User: The target is an HPr domain-containing protein from Collinsella, and the binder is a nanobody.

Target sequence: MLAACRAMGRGRAVELRRCRVVITFSHTITTPQGLHARPVVVICRAVLDHLSSVSVQLGERGASGSDMVGLMGLDGRGGDTLTFTIDGPDEHEVATEIRAICTQML

Starting nanobody: QVQLVESGGGSVQPGGSLRLSCVVSGYGIRPNSVGWFRQVPGKGLEWVSGIRIDSGRTYYADSVKGRFTISQDNAKNTVYLQMNSLKPEDTAMYYCAADVQNLRTGRRSLYWGKGTQVTVSS

In silico complex, binder last:
């Protein structure tokens, strides 16, 4: 997908090129329950309510943030680090929600 | 409209078996994955098992491995949970949930059934 990228405050002509604006962040699980059903359901609902794609990695394993069964299959435990990659038109809003879920429930 | 309907719950003695069914219905849809969750009143939601419809890959919570088997019949849009060697701690309301794709739009949504009660007691 090609999108125009524009520099804030420059007033230059828009150049059509591939624009890959993604947000990546990590969270280390602190709860003894790990990546259990409740946070997975809340993450999945948040992702499905938005337009951005979310991928979640735990080491070599990955799942889409909209894939409830895949997220449970990551088997995240206390001490494990999850890495989120969020890509789409509302990626900042989604990242804010996922950070909050991680802080409150993981 | 998408509906998930669980059935097969009931009361059994410890060591008994039950088979739960989750029928996913709706026009122009494709289930991508189906999972089973359970809840005891006053406790949190617990994941039980899941299956990816496309690959058939199955997943189990540690508490049910070796006792429960998840399977699918895609011609009927039905996922089953065979529950053997049931224990009193398996007593819960069992819910199925599905990640369902609308074939016209490609959009995915998560749907939940209303639940079926499983009671294991002497």
């Amino acid at each position: 997908m090609l999108a125009a990228c524009r520099a804030m405050g420059r007033g230059r002509a828009v150049e059509l090129r591939r624009c890959r604006v993604v947000i990546t962040f990590s969270h280390t699980i602190t709860t003894p329950q790990g990546l259990h059903a409740r946070p997975v359901v809340v993450i999945c609902r948040a992702v499905l309510d938005h337009l951005s794609s979310v991928s979640v990695q735990l080491g070599e394993r990955g799942a889409s943030g909209s894939d409830m069964v895949g997220l449970m299959g990551l088997d995240g435990r206390g001490g494990d680090t999850l890495t989120f990659t969020i890509d789409g038109p509302d990626e900042h809003e989604v990242a804010t929600e996922i950070r909050a879920i991680c802080t409150q429930m993981l | 409209q998408v509906q998930l309907v669980e059935s097969g719950g009931g009361s059994v003695q410890p060591g008994g078996s039950l088979r739960l069914s989750c029928v996913v219905s709706g026009y122009g849809i494709r289930p991508n994955s189906v999972g089973w969750f359970r809840q005891v009143p006053g406790k949190g939601l617990e994941w039980v098992s899941g299956i990816r419809i496309d690959s058939g890959r199955t997943y189990y919570a540690d508490s049910v491995k070796g006792r429960f088997t998840i399977s699918q019949d895609n011609a009927k849009n039905t996922v089953y949970l065979q529950m053997n060697s049931l224990k009193p701690e398996d007593t819960a309301m069992y819910y199925c949930a599905a990640d369902v794709q609308n074939l016209r739009t490609g959009r995915r949504s998560l749907y939940w059934g209303k639940g079926t009660q499983v009671t294991v007691s002497s």

Where do they meet?

Expert: At a mostly helical site, where the target's Ala37, Val41, Met68, Val69 and Met72 offer a hydrophobic surface alongside its charged Asp67 and Arg77. Numbering is sequential along each chain, not by an antibody scheme. All structures and outcomes here are computed rather than measured.

User: R52S replaces a CDR2 arginine that forms a salt bridge with target Asp67. Is the variant a stronger binder?

Expert: Yes, it is predicted to be stronger, and the swap is kept. Ser52 makes no steady contact, but binder Ser33 gains a hydrogen bond to target Asp67, perhaps because the bulky arginine is gone.

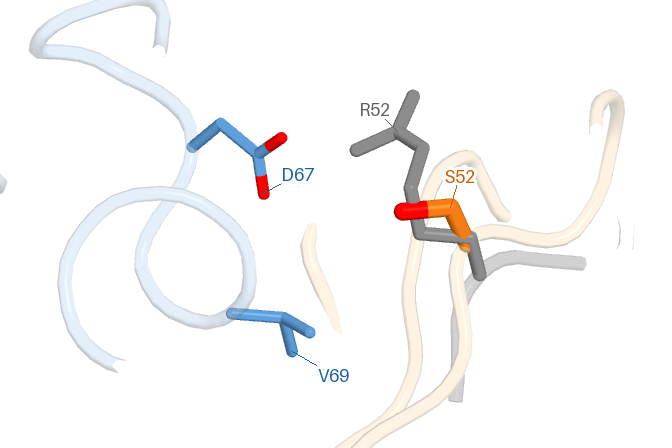
R52S near target Asp67 and Val69, with the old side chain gray, the new one orange and target residues blue. Each close-up shows one of several predicted models, with close polar atoms joined by dashes; only those that persist from model to model count as bonds in the text.

User: Arg30 in CDR1 has no steady target contact. Should I expect R30S to leave binding intact, or change it?

Expert: Expect a change for the worse, so Arg30 stays. Ser30 makes no steady contact either, leaving the loss unexplained.

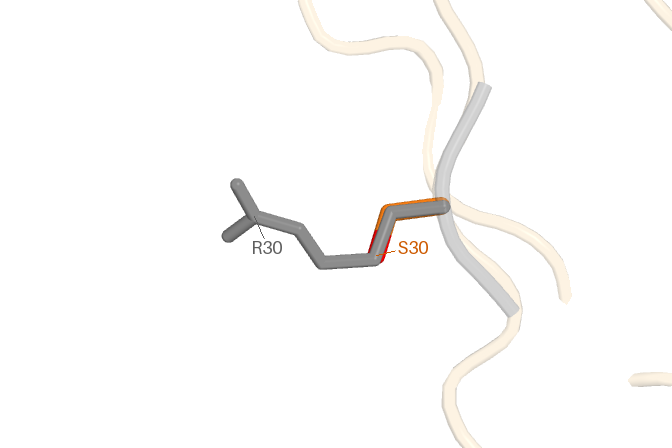
R30S, with no target residue close enough to draw.

User: Arg108 in CDR3 grazes target Leu48, Ser66 and Asp67. Is binding increased, decreased or unchanged by R108Y?

Expert: Sharply decreased, in the prediction. Tyr108 brushes only target Leu48, and a rigid, uncharged ring may suit this partly polar patch poorly.

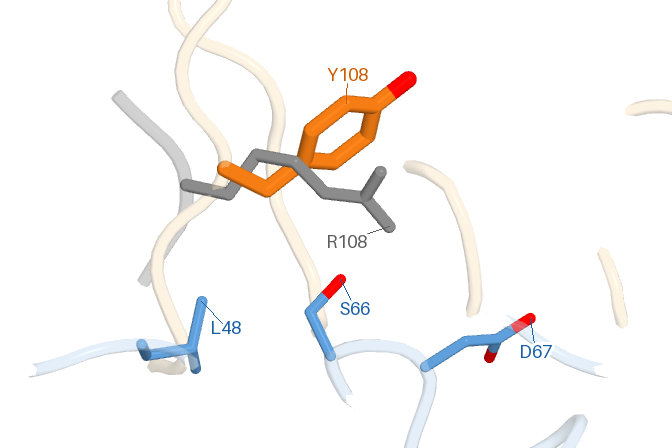
R108Y beside target Leu48, Ser66 and Asp67.

User: Ser109 in CDR3 lightly touches target Leu48. Classify S109I as affinity-enhancing, affinity-reducing or neutral.

Expert: Strongly affinity-reducing, as modelled. No reliable bound arrangement emerges, possibly because the loop cannot accommodate a larger, branched side chain here.

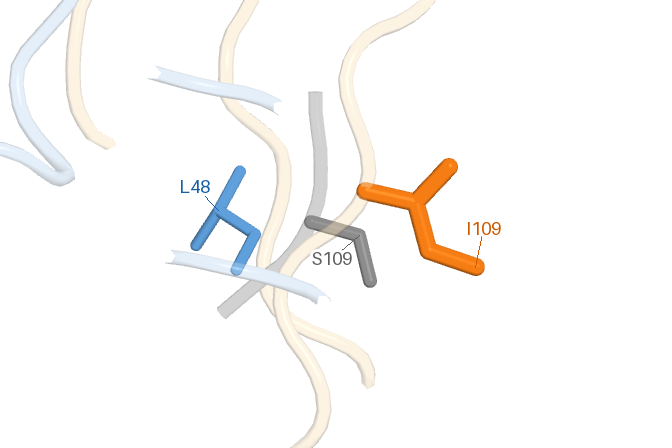
S109I beside target Leu48.

User: I51P+R108A changes CDR2's Ile51, which grazes target Val69, and CDR3's Arg108, which skims target Leu48, Ser66 and Asp67. Is this a stronger binder?

Expert: No, it is predicted to be far weaker, with no dependable placement. Proline may distort the backbone, or alanine may sacrifice a useful charge; this design cannot separate the two.

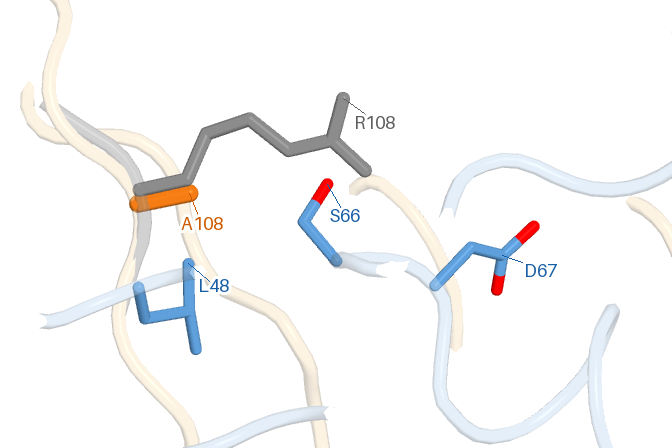
R108A, overlaid on the earlier pose, with target Leu48, Ser66 and Asp67.

User: R108K replaces that same lightly touching arginine. Should I expect binding to stay intact or change?

Expert: Expect a large change for the better, making R52S+R108K the best design so far. Lys108 only brushes target Leu48 and Ser66, so contacts don't explain the gain. A slimmer side chain that stays positive may fit more easily.

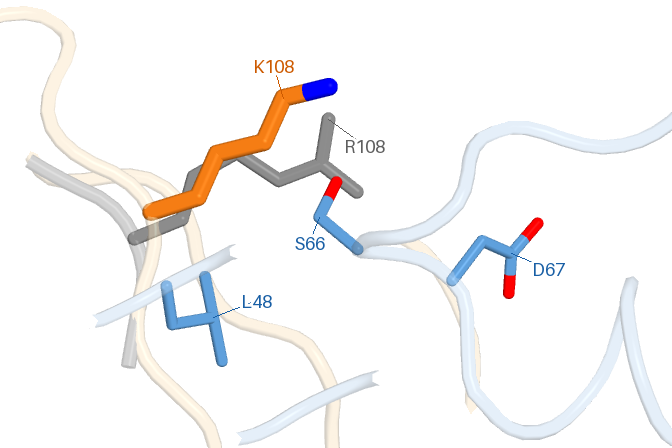
R108K beside target Leu48, Ser66 and Asp67.

User: Leu110 in CDR3 rests against target Met68. Classify the effect of L110A on binding.

Expert: Predicted binding is greatly decreased, and the nanobody's position becomes uncertain. Alanine is probably too short to cover the hydrophobic methionine.

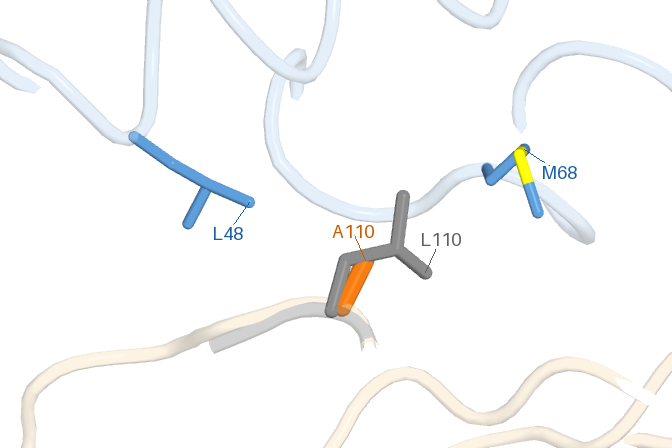
L110A, overlaid on the earlier pose, with target Leu48 and Met68.

User: Binder Tyr59 lies against target Val69 and Gly73, while binder Ser109 grazes target Leu48. Does Y59P+S109L enhance affinity, reduce it or neither?

Expert: It greatly reduces computed affinity, leaving no trustworthy complex. Losing the aromatic ring, straining CDR2 with proline or crowding CDR3 could each be responsible.

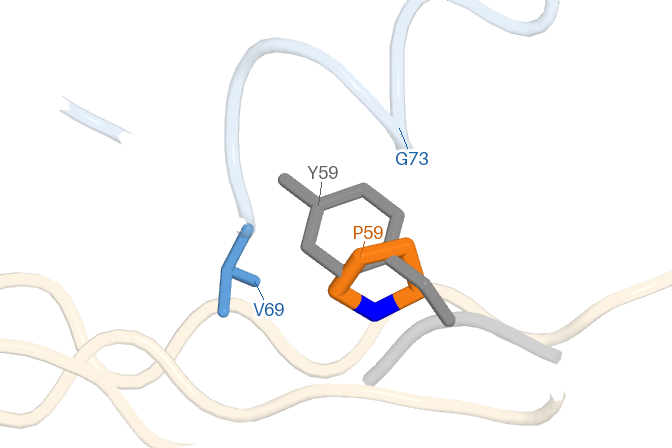
Y59P beside target Val69 and Gly73.

User: Val34 and Gly35 in CDR1 both just reach target Val69. Is V34L+G35N a stronger binder?

Expert: No, it is modelled as much weaker and finds no convincing fit. Both swaps add bulk, which may disturb the nanobody's fold or its approach to the target.

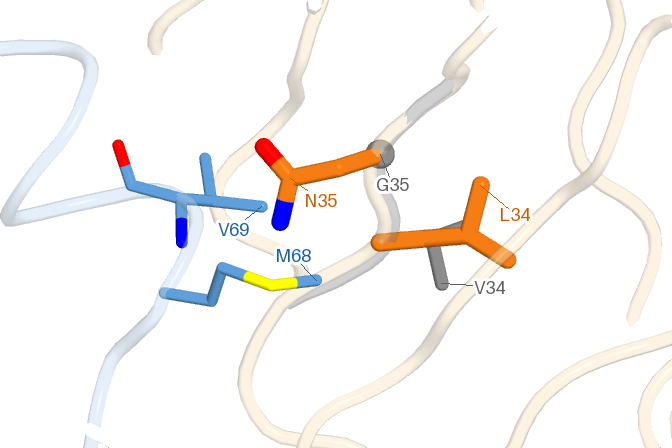
V34L+G35N, overlaid on the earlier pose, with target Met68 and Val69.

User: Gly50 in CDR2 also skims target Val69. Should I expect G50Y to leave binding intact?

Expert: No, expect it to become far worse. The complex is too uncertain to read contacts from, but tyrosine plausibly takes up space the target needs.

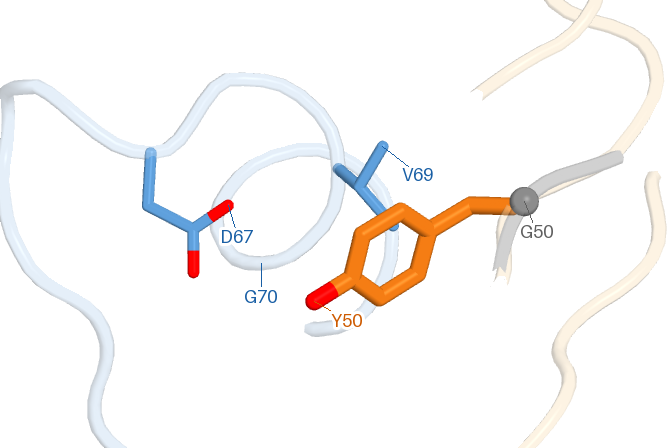
G50Y, overlaid on the earlier pose, with target Asp67, Val69 and Gly70.

User: Asp99 in CDR3 sits near target Asp67, another negative charge. Is binding increased, decreased or unchanged by D99F?

Expert: Heavily decreased, by prediction, with no settled binding mode. Removing the repulsion ought to help, so the large, rigid ring may be the problem.

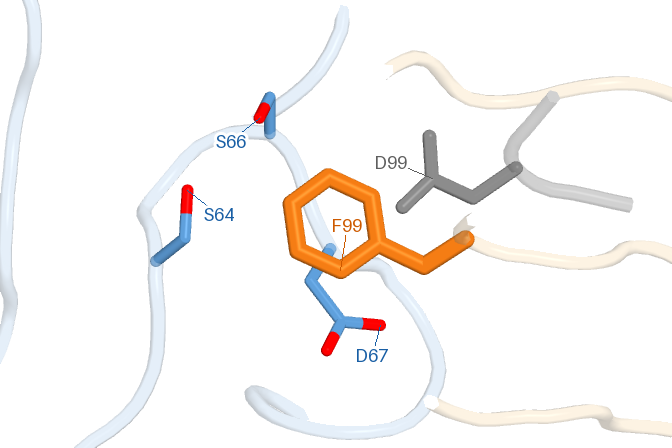
D99F beside target Ser64, Ser66 and Asp67.

User: G35M+G50R replaces both binder glycines that brush target Val69. How would you classify its effect on affinity?

Expert: Strongly affinity-reducing in the model, which cannot place it reliably. Two long side chains probably obstruct a close approach, though neither can be singled out.

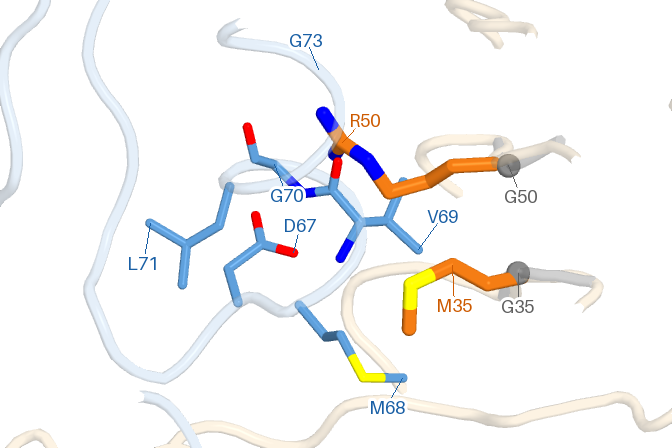
G35M+G50R, overlaid on the earlier pose, with target Asp67, Met68, Val69, Gly70, Leu71 and Gly73.

User: V34Y alters only the CDR1 valine that grazes target Val69. Is it a stronger binder?

Expert: No, it is predicted to be much weaker, without a clear docking position. This residue usually points into a nanobody's core, where tyrosine may not fit.

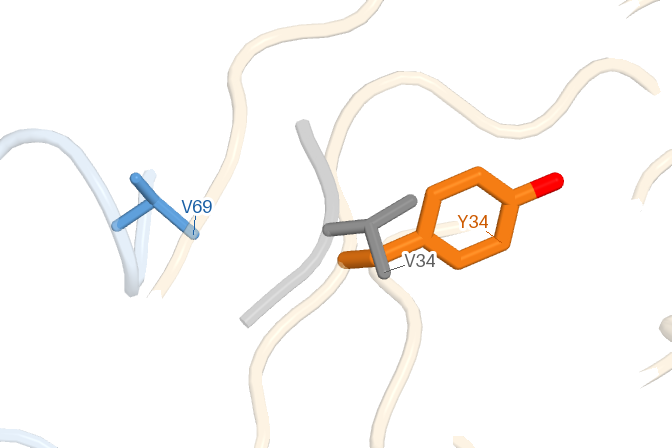
V34Y near target Val69.

User: V34L+K108V changes that valine and binder Lys108, which lightly touches target Leu48 and Ser66. Should I expect binding to change?

Expert: Yes, expect a steep decline, with no credible bound structure. Losing the favorable lysine may matter, but leucine could also crowd the nanobody's core.

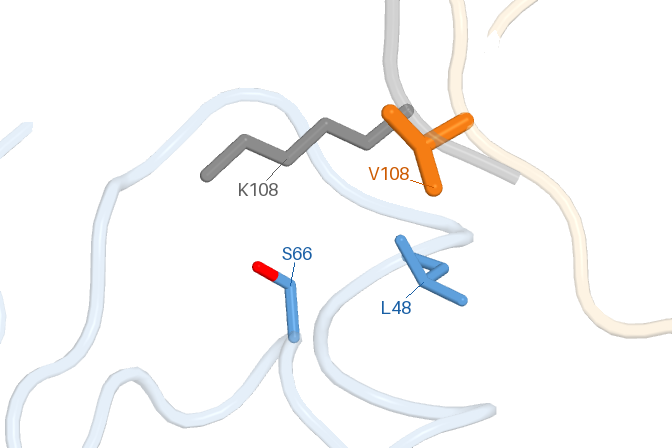
K108V beside target Leu48 and Ser66.

User: Binder Ile51 makes marginal contact with target Val69. Classify the effect of I51T on binding.

Expert: About unchanged, as computed, so the swap is not kept. Thr51 makes the same faint contact, perhaps because it branches like isoleucine.

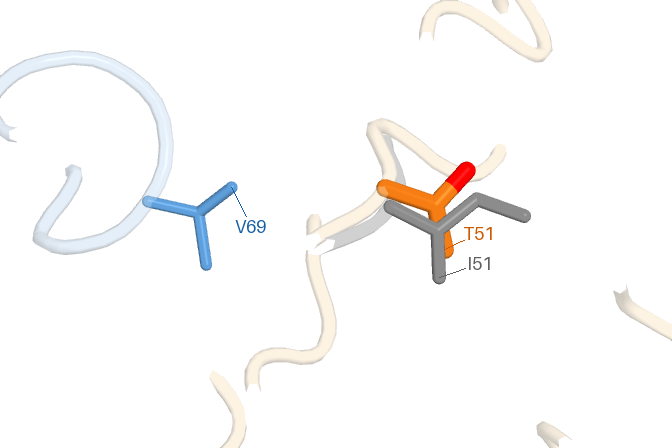
I51T near target Val69.

User: D99L+S109G replaces the binder's aspartate near target Asp67 and its serine grazing target Leu48. Is it affinity-enhancing, affinity-reducing or neutral?

Expert: Affinity-enhancing, by prediction, and it becomes the best design so far. Leu99 nestles against target Leu48, Ser66 and Asp67, while Gly109 still brushes target Leu48. Leucine plausibly trades repulsion for packing, and glycine may let the loop adjust, but neither swap is tested alone.

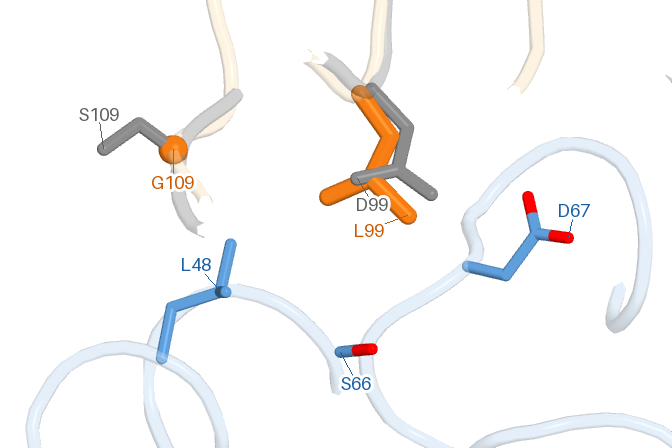
D99L+S109G beside target Leu48, Ser66 and Asp67.

User: L99H+G109V replaces that packed leucine and the glycine next to target Leu48. Is this a stronger binder?

Expert: No, it is predicted to be far weaker, and its placement is unreliable. Histidine puts a ring at binder position 99 and valine adds branching at 109, echoing D99F and S109I, so either could be at fault.

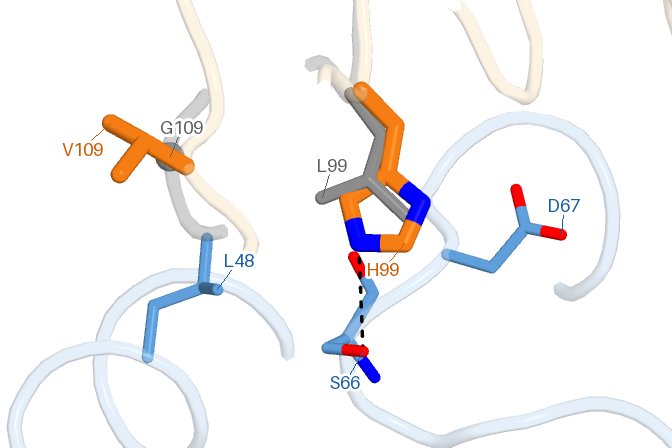
L99H+G109V beside target Leu48, Ser66 and Asp67.

User: Which design is best overall?

Expert: R52S+D99L+R108K+S109G, which has a confidently modelled interface and is predicted to bind far better than the starting nanobody.

Its sequence: QVQLVESGGGSVQPGGSLRLSCVVSGYGIRPNSVGWFRQVPGKGLEWVSGISIDSGRTYYADSVKGRFTISQDNAKNTVYLQMNSLKPEDTAMYYCAALVQNLRTGRKGLYWGKGTQVTVSS

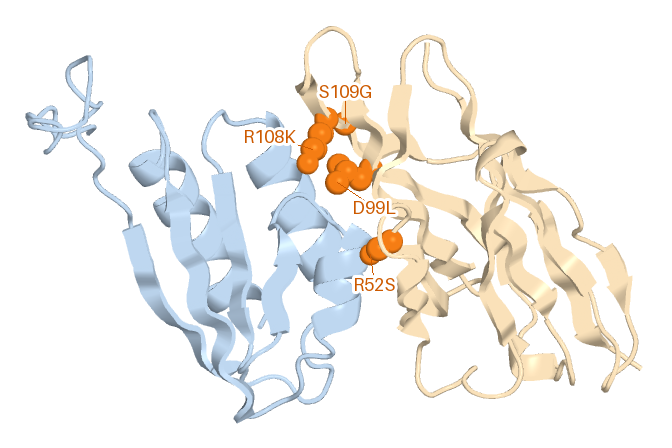
The final complex, with the target pale blue, the binder pale orange and side chains that differ from the start as orange spheres.

User: What does this target want from a binder?

Expert: The predictions favor aromatic and aliphatic side chains over its hydrophobic helical surface. The binder's framework residues Phe37, Leu45, Trp47 and Trp112 together cover target Ala37, Val41, Met68, Val69 and Met72, although no swap tests them. Binder Tyr59 lies on target Val69 and Gly73, and binder Leu110 meets target Met68, where alanine falls far short. Polar contacts complete the interface, with binder Ser33 hydrogen-bonding to target Asp67 and binder Asp62 forming a salt bridge with target Arg77.

Around target Leu48, Ser66 and Asp67, the predictions favor lysine at binder position 108, and leucine at 99 paired with glycine at 109. They also prefer serine at binder position 52, even at the cost of a salt bridge.

Elsewhere in the binder, they favor keeping Arg30, Val34 and the glycines at 35 and 50. They argue against rings at 99 or 108, bulky side chains at 34, 50 or 109 and, less certainly because those swaps come in pairs, bulk at 35 or proline at 51 or 59.